The target is an ATP-binding cassette domain-containing protein from Periweissella.

Target sequence: MLELKKLSFAYNETDIIFKNLTKKIPYKRIGIIGSNGIGKTTLLNLIDGRDKYTGTINCSKSTFLVDFDLEKYGAFTVAEFFEMISSLKSFNSDLLYELCEKVNVNQLLDKKIKNLSKGSNKKIALLVAFASHRELLLLDEPFEAIDAASNQALMEILPRLEKELIIVSHDLGYLKCSVDKVYVMEGGKLDEL

Starting nanobody, numbered sequentially along the chain: QVQLQESGGGTVQPGGSLKLSCSAAPESELNFKAAGWFRQAPGQEREFVAGISSILGGTYYADSVKGRFTISRDNAMNAVYLQMNSVKAEDTAVYYCAANRRFSSLRTPEKYSYWGQGTQVTVSS

The two are predicted to dock like this:
């Protein structure tokens, strides 16, 4: 899935996040745990090509760093947003609508996106990401603020998707149900749990 | 034009079982994304009973039949089934098979393009 070769990145001379991080990750679905601010989100950004780094990140998969903030669509209802998404060739609309049934979000369809709770916004963004044609989803705390029933439905859906995943989460229980391997990030290093 | 054909309707005692079948003509190579069963009692609106997806393979049920009815699919036979167990008087209705090439709303009759003629199920003591 992913290989890091001498990956180095710092925000400034005193805020060094990675120094010569080298790791071969053979798994299709991984979780990353670690302290807040240790560099988990930074790694996702680098994999998605959002910042300049030294060394090499080898990834042959199309990446999608999921944005859970849908505010720019705030004036649309969820139904209008989904109809817009359904017109795009980069999304599988049939899958999107079945995901809505599975996660039981049809009651949100008439609501404006600006009026959704944080958890409801996350659910909508996750379903759109799952329906995309992107091969590797980069998910930063996707289970946070989502109700337990919806997270359970998501856990039942994940094995049936053809997606590769990198999930940053502090919830080891949800990670173990979702991924092939969990890594611990500490001191700019990644080690299997 | 694709025609769905229901079979297996009839009279059944309360608490009994009945199996409905729905098939399409063999030359009807339809890539259905959704198939389902609806029912209509006299004086009532047509209501969703059960649905099945060919995308994720999910099965879905109205709350009134959950745990009692099972929908299934046989792709080799191009058929969809509804196993009705522990039937009640309230299950008396005409049962319709429906299908669609797209999956947009499983529970909304207006979203289905192909319908059967209906088969009567009568639950009588």
């Amino acid at each position: 899935m992913l290989e890091l070769k001498k990956l180095s990145f710092a925000y400034n001379e005193t805020d060094i996040i990675f120094k010569n991080l080298t790791k071969k990750i053979p798994y299709k679905r991984i979780g990353i745990i670690g302290s807040n601010g240790i560099g988990k989100t930074t790694l996702l950004n680098l994999i998605d090509g959002r910042d300049k780094y030294t060394g090499t990140i080898n990834c042959s998969k199309s990446t999608f760093l999921v944005d859970f903030d849908l505010e720019k669509y705030g004036a649309f209802t969820v139904a209008e947003f989904f109809e817009m998404i359904s017109s795009l060739k980069s999304f599988n609309s049939d899958l999107l609508y079945e995901l809505c049934e599975k996660v039981n979000v049809n009651q949100l369809l008439d609501k404006k996106i600006k009026n959704l709770s944080k958890g409801s916004n996350k659910k909508i963004a996750l379903l759109v990401a799952f329906a995309s044609h992107r091969e590797l989803l980069l998910l930063d705390e996707p289970f946070e603020a989502i109700d337990a029933a919806s997270n359970q439905a998501l856990m039942e859906i994940l094995p049936r998707l053809e997606k590769e995943l990198i999930i940053v989460s502090h919830d080891l229980g949800y990670l173990k149900c979702s991924v092939d391997k969990v890594y611990v990030m500490e001191g700019g290093k990644l080690d299997e749990l | 034009q694709v025609q769905l054909q229901e079979s297996g309707g009839g009279t059944v005692q309360p608490g009994g079982s009945l199996k409905l079948s729905c098939s399409a003509a063999p030359e009807s190579e339809l890539n259905f994304k959704a198939a389902g069963w609806f029912r209509q009692a006299p004086g009532q609106e047509r209501e969703f009973v059960a649905g099945i997806s060919s995308i994720l393979g999910g099965t879905y049920y109205a709350d009134s039949v959950k745990g009692r009815f099972t929908i299934s699919r046989d792709n080799a036979m191009n058929a969809v089934y509804l196993q009705m167990n522990s039937v009640k008087a309230e299950d008396t209705a005409v049962y319709y098979c429906a299908a669609n090439r797209r999956f947009s709303s499983l529970r909304t009759p207006e979203k289905y393009s192909y319908w059967g003629q209906g088969t009567q199920v009568t639950v009588s003591s």

All structures and binding effects here are predictions, since none of these binders was made or tested.

## Trial 1: Positions 56 and 106

L56V/L106E was predicted to be strongly deleterious relative to the starting design, which remained the current lead. The variant could not be placed reliably on the target. The binder's L56, in CDR2, had rested against target L95 and E98, and its L106, in CDR3, against target E101. Valine has less reach than leucine, and a glutamate beside E101 could be repelled, so either change might have been responsible.

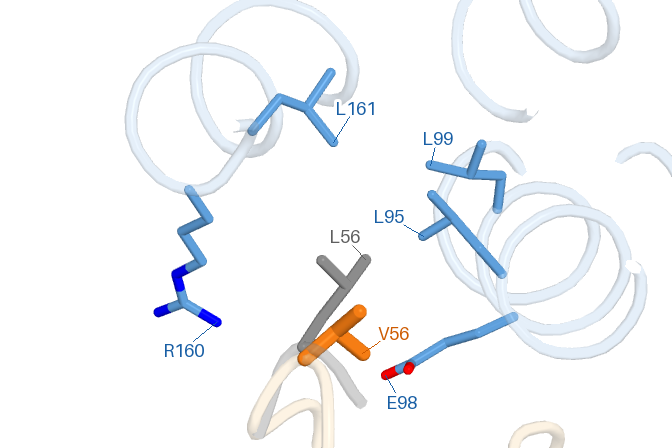
L56V overlaid on the earlier pose near target L95, E98 and R160, with the old side chain gray, the new one orange and target residues blue. The close-ups each come from a single predicted structure, whose polar contacts are dashed; the text counts only contacts that most of the models share.

## Trial 2: Positions 53, 102 and 106

S53G/R102P/L106I gave a much poorer predicted binder, with no dependable pose. In the current lead, S53 hydrogen-bonded to target E98, while R102 hydrogen-bonded to target S93 and formed a salt bridge with D94. Glycine and proline cannot supply those side-chain bonds, though the change at 106 could also have mattered.

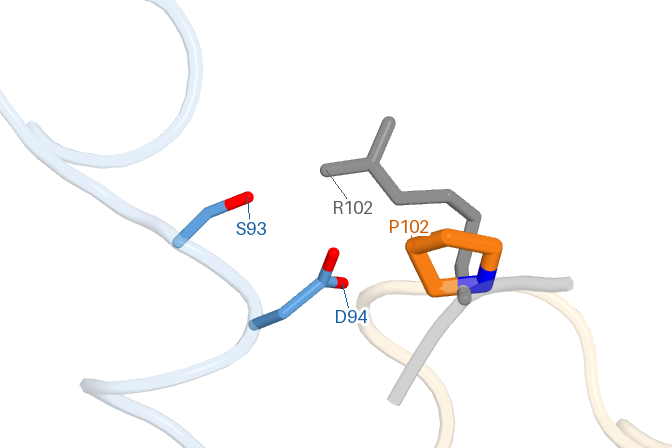
R102P overlaid on the earlier pose beside target S93 and D94.

## Trial 3: Positions 31, 33 and 55

N31S/K33R/I55P was expected to hurt considerably, and its binding geometry was unresolved. In CDR1, N31 had made no lasting contact and K33 only grazed target D94. I55 had lain against target D94 and L95, so proline may have disturbed a contact loop by restricting its backbone.

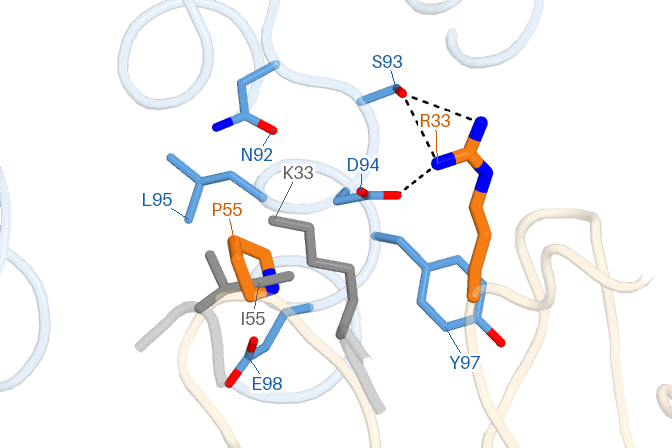
I55P and K33R near target D94, L95 and E98.

## Trial 4: Positions 56, 103 and 106

For L56I/F103Y/L106F, the predicted effect was strongly negative, again without a reliable complex. The binder's F103 had nestled against target D94, Y97, E98 and E101. All three changes looked conservative, but altered branching, an added hydroxyl or a bulkier ring can each spoil a close fit.

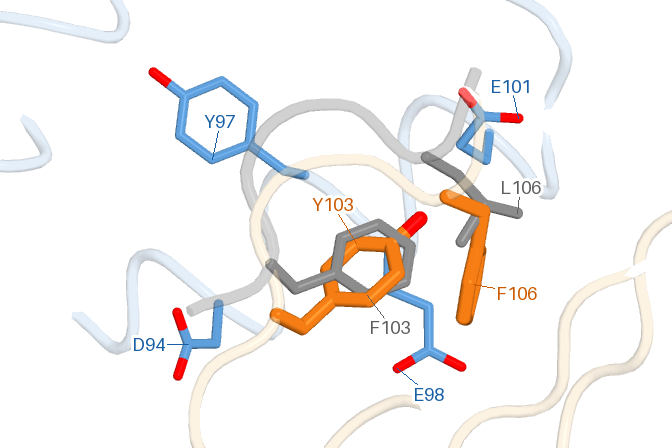
F103Y and L106F beside target D94, Y97, E98 and E101.

## Trial 5: Positions 33, 60 and 104

K33R/Y60F/S104E was computed to be highly unfavorable and left the pose uncertain. Y60 had hydrogen-bonded to target E98 and leaned on E101 and K102, and phenylalanine lacks its hydroxyl. S104 had only brushed target Y97, but glutamate there brought negative charge toward an already acidic helix. Both are plausible costs.

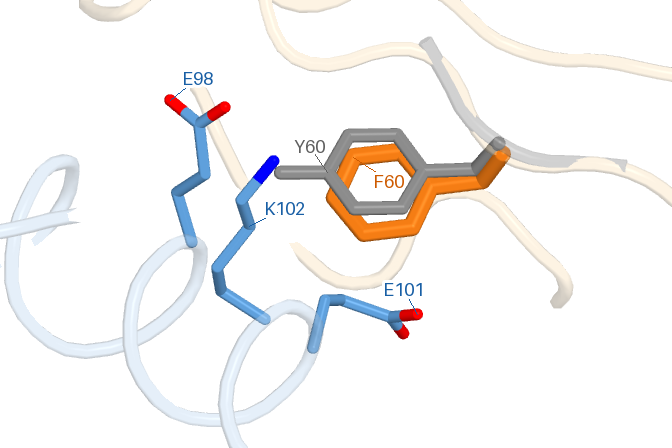
Y60F overlaid on the earlier pose near target E98, E101 and K102.

## Trial 6: Positions 55 and 56

I55L/L56F was predicted to be severely deleterious, and no convincing arrangement emerged. The binder's I55 and L56 had together covered target L95, while the backbone of L56 hydrogen-bonded to target E98 and R160. Both replacements were hydrophobic, which suggests that shape mattered here too.

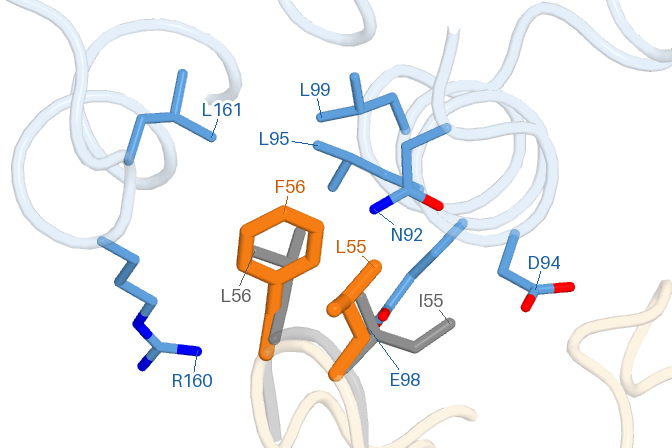
L56F and I55L overlaid on the earlier pose near target L95, E98 and R160.

## Trial 7: Positions 58, 60 and 103

G58S/Y60V/F103I made a far poorer predicted binder whose position on the target was unclear. G58 had offered a backbone hydrogen bond to target E98. The rings of Y60 and F103 both lay along target E98 and E101, and smaller branched side chains probably covered that surface less well.

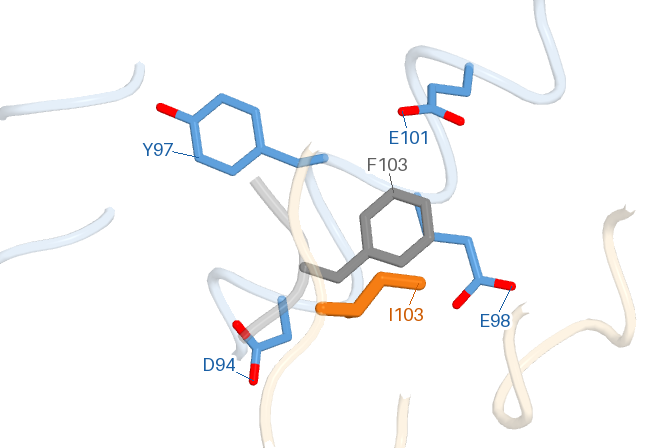
F103I beside target D94, Y97, E98 and E101.

## Trial 8: Positions 105 and 106

S105T/L106I was predicted to be beneficial and became the current lead. S105 had no persistent partner, whereas T105 lightly touched target E101 and N106. I106 sat against E101 as leucine had. These small differences do not clearly explain the gain, but they suggest that L106I was not the main problem in trial 2.

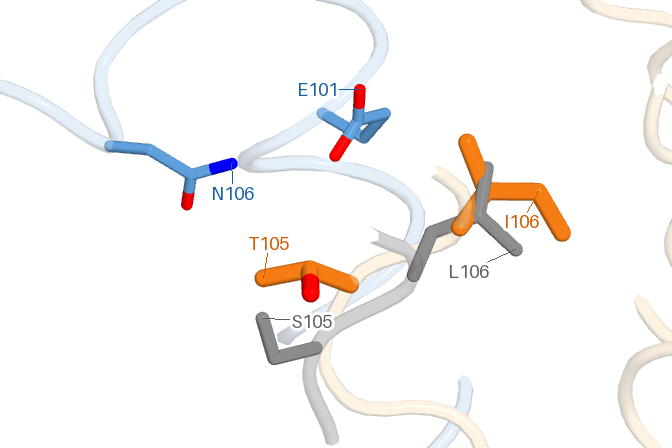
L106I and S105T near target E101 and N106.

## Trial 9: Positions 55, 58 and 104

I55V/G58F/S104G was computed to be favorable and was carried forward as the current lead. G58 had by then only skimmed target E98 and K102, but F58 extended across K102, E156, I157 and R160. A ring suits the hydrophobic I157 and the carbon stems of its charged neighbors, making this the likeliest, though unisolated, source of the gain.

V55 kept its contacts with target D94 and L95, and G104, like serine, only grazed Y97. The binder's L56 and the backbone of G57 gained contacts with target R160, and I106 added a backbone hydrogen bond to E101.

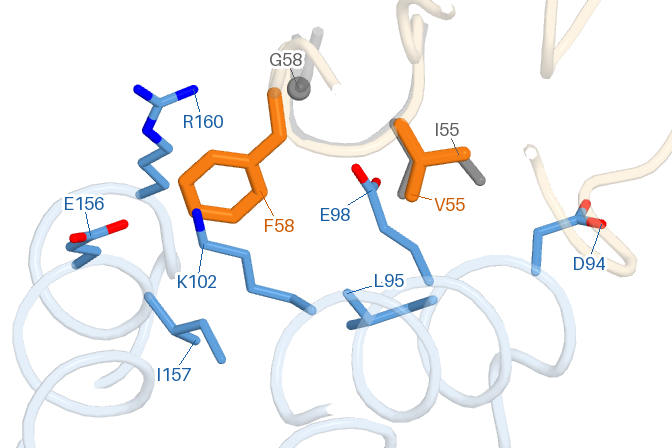
G58F and I55V among target D94, L95, K102, E156, I157 and R160.

## Trial 10: Positions 29, 53 and 102

The predicted effect of E29T/S53G/R102P was negative, so the current lead stood. Position 29 stayed clear of the target. G53 lost serine's hydrogen bond to target E98, and P102 lost arginine's bonds to S93 and D94. The binder's Y60 also let go of E98. A salt bridge from K33 to D94 and new CDR2 backbone bonds to E98 apparently did not compensate.

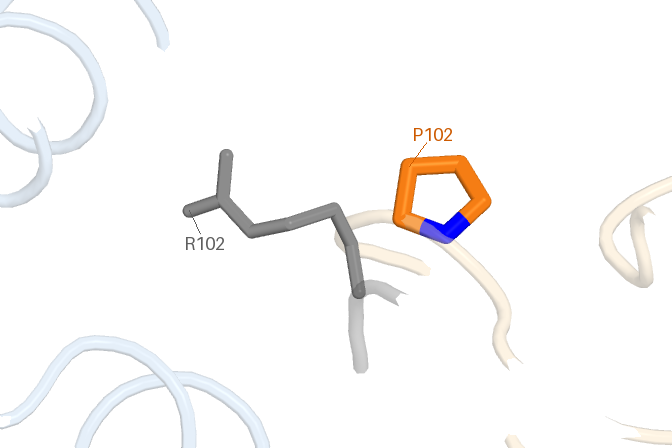
R102P, with the old binder overlaid on the new pose and no target residue near enough to draw.

## Trial 11: Positions 55 and 102

V55T/R102G was expected to hurt badly. T55 stayed against target L95 and hydrogen-bonded to E98, but G102 gave up the bonds to S93 and D94. The binder's Y60 lost E98, and F103 lost its backbone bond to D94. Threonine's new bonds thus came with a rearrangement that seems to have cost more than it gained.

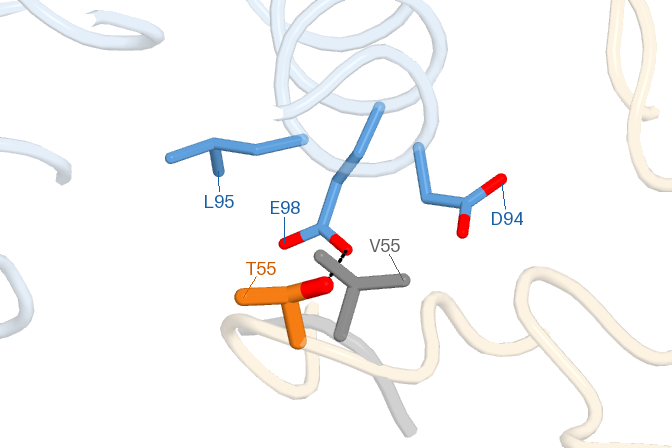
V55T beside target D94, L95 and E98.

## Trial 12: Positions 58 and 102

F58Q/R102K was computed to be very unfavorable, with no trustworthy pose. Glutamine replaced the ring over target I157 and R160 with a flexible polar group. Lysine kept the positive charge but lacked arginine's broad guanidinium, which had engaged both S93 and D94. The two effects could not be separated.

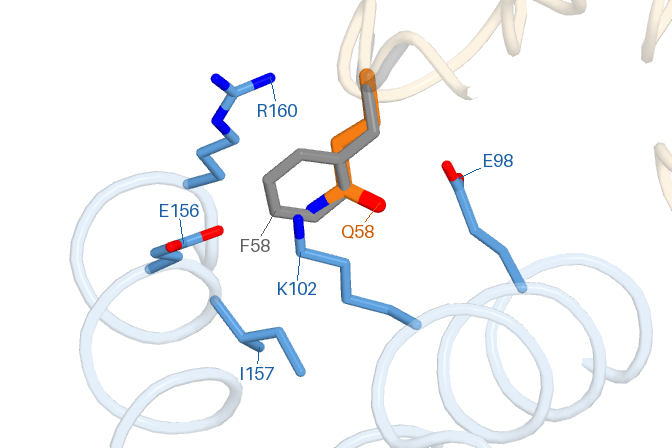
F58Q overlaid on the earlier pose near target K102, E156, I157 and R160.

## Trial 13: Positions 53 and 102

S53G/R102P yielded a poorer predicted binder than the current lead. As in trial 10, the side-chain bonds to target E98, S93 and D94 disappeared, Y60 released E98, and G57 lost its bond to R160. New backbone bonds from S54 and V55 to E98 seemed an inadequate substitute. The pair was therefore unfavorable in the model even without E29T.

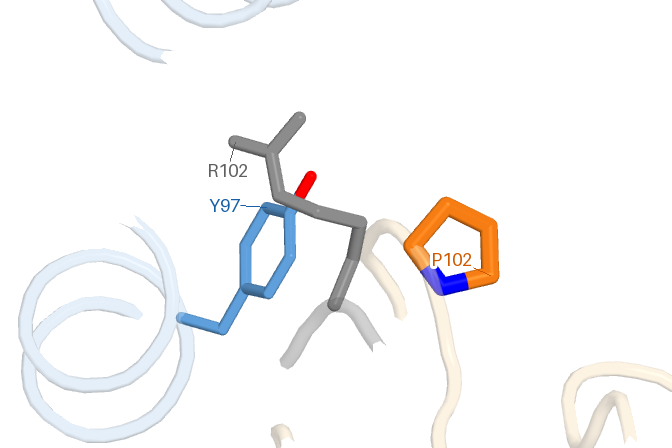
R102P near target Y97, with the old binder overlaid on the new pose.

## Trial 14: Positions 30, 104 and 107

L30F/G104R/R107S was expected to help, and it became the current lead. Where glycine had hardly reached the target, R104 formed a salt bridge with D94 and lay against Y97. Arginine suits that spot, with a charged tip for the acid and a long stem for the ring.

S107 gave up arginine's salt bridge to target E101, while T105 gained a hydrogen bond to that residue. Position 30 made no lasting contact before or after. R104 offers the clearest explanation, although it was not tested alone.

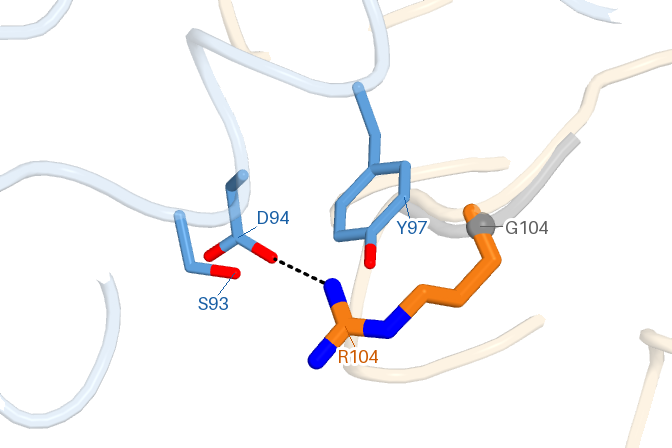
G104R beside target S93, D94 and Y97.

## Trial 15: Positions 58 and 103

F58M/F103D was predicted to be strongly deleterious and was not kept. M58 touched the same target residues as phenylalanine, but D103 lost the ring's hold on D94, Y97, E98 and E101. Placing a carboxylate among those acids was probably the larger problem. The binder's L56 and Y60 also lost contacts with E98.

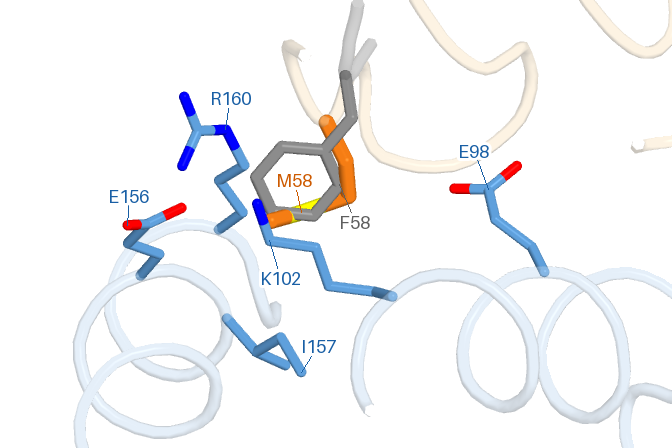
F58M among target K102, E156, I157 and R160.

## What the predictions favor

The best design came from trial 14 and was a far better predicted binder than the start, with a confidently modelled interface. It carried L30F/I55V/G58F/S104R/S105T/L106I/R107S.

Final sequence: QVQLQESGGGTVQPGGSLKLSCSAAPESEFNFKAAGWFRQAPGQEREFVAGISSVLGFTYYADSVKGRFTISRDNAMNAVYLQMNSVKAEDTAVYYCAANRRFRTISTPEKYSYWGQGTQVTVSS

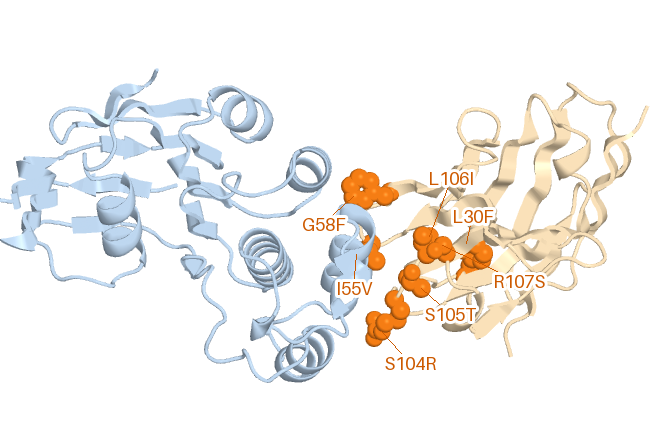
The final complex, with the target pale blue, the binder pale orange and side chains that differ from the start as orange spheres.

The predictions favor a binder that grips the acidic helical face formed by target D94, Y97, E98 and E101. In CDR3, that meant arginines at 102 and 104 for D94, phenylalanine at 103 along the helix, and threonine at 105 and isoleucine at 106 for E101. In CDR2, it meant hydrogen-bond donors at S53 and Y60 for E98, compact hydrophobic residues at V55 and L56 over L95, and a large nonpolar side chain such as F58 reaching toward I157 and R160.

The models argue against acidic residues facing this helix, proline at 55 or 102, and replacing L56, Y60, R102 or F103, even conservatively. Extra bonds to E98 did not rescue variants in which Y60 lost its own. Because every trial combined changes, these preferences are firmer for the set than for any single position.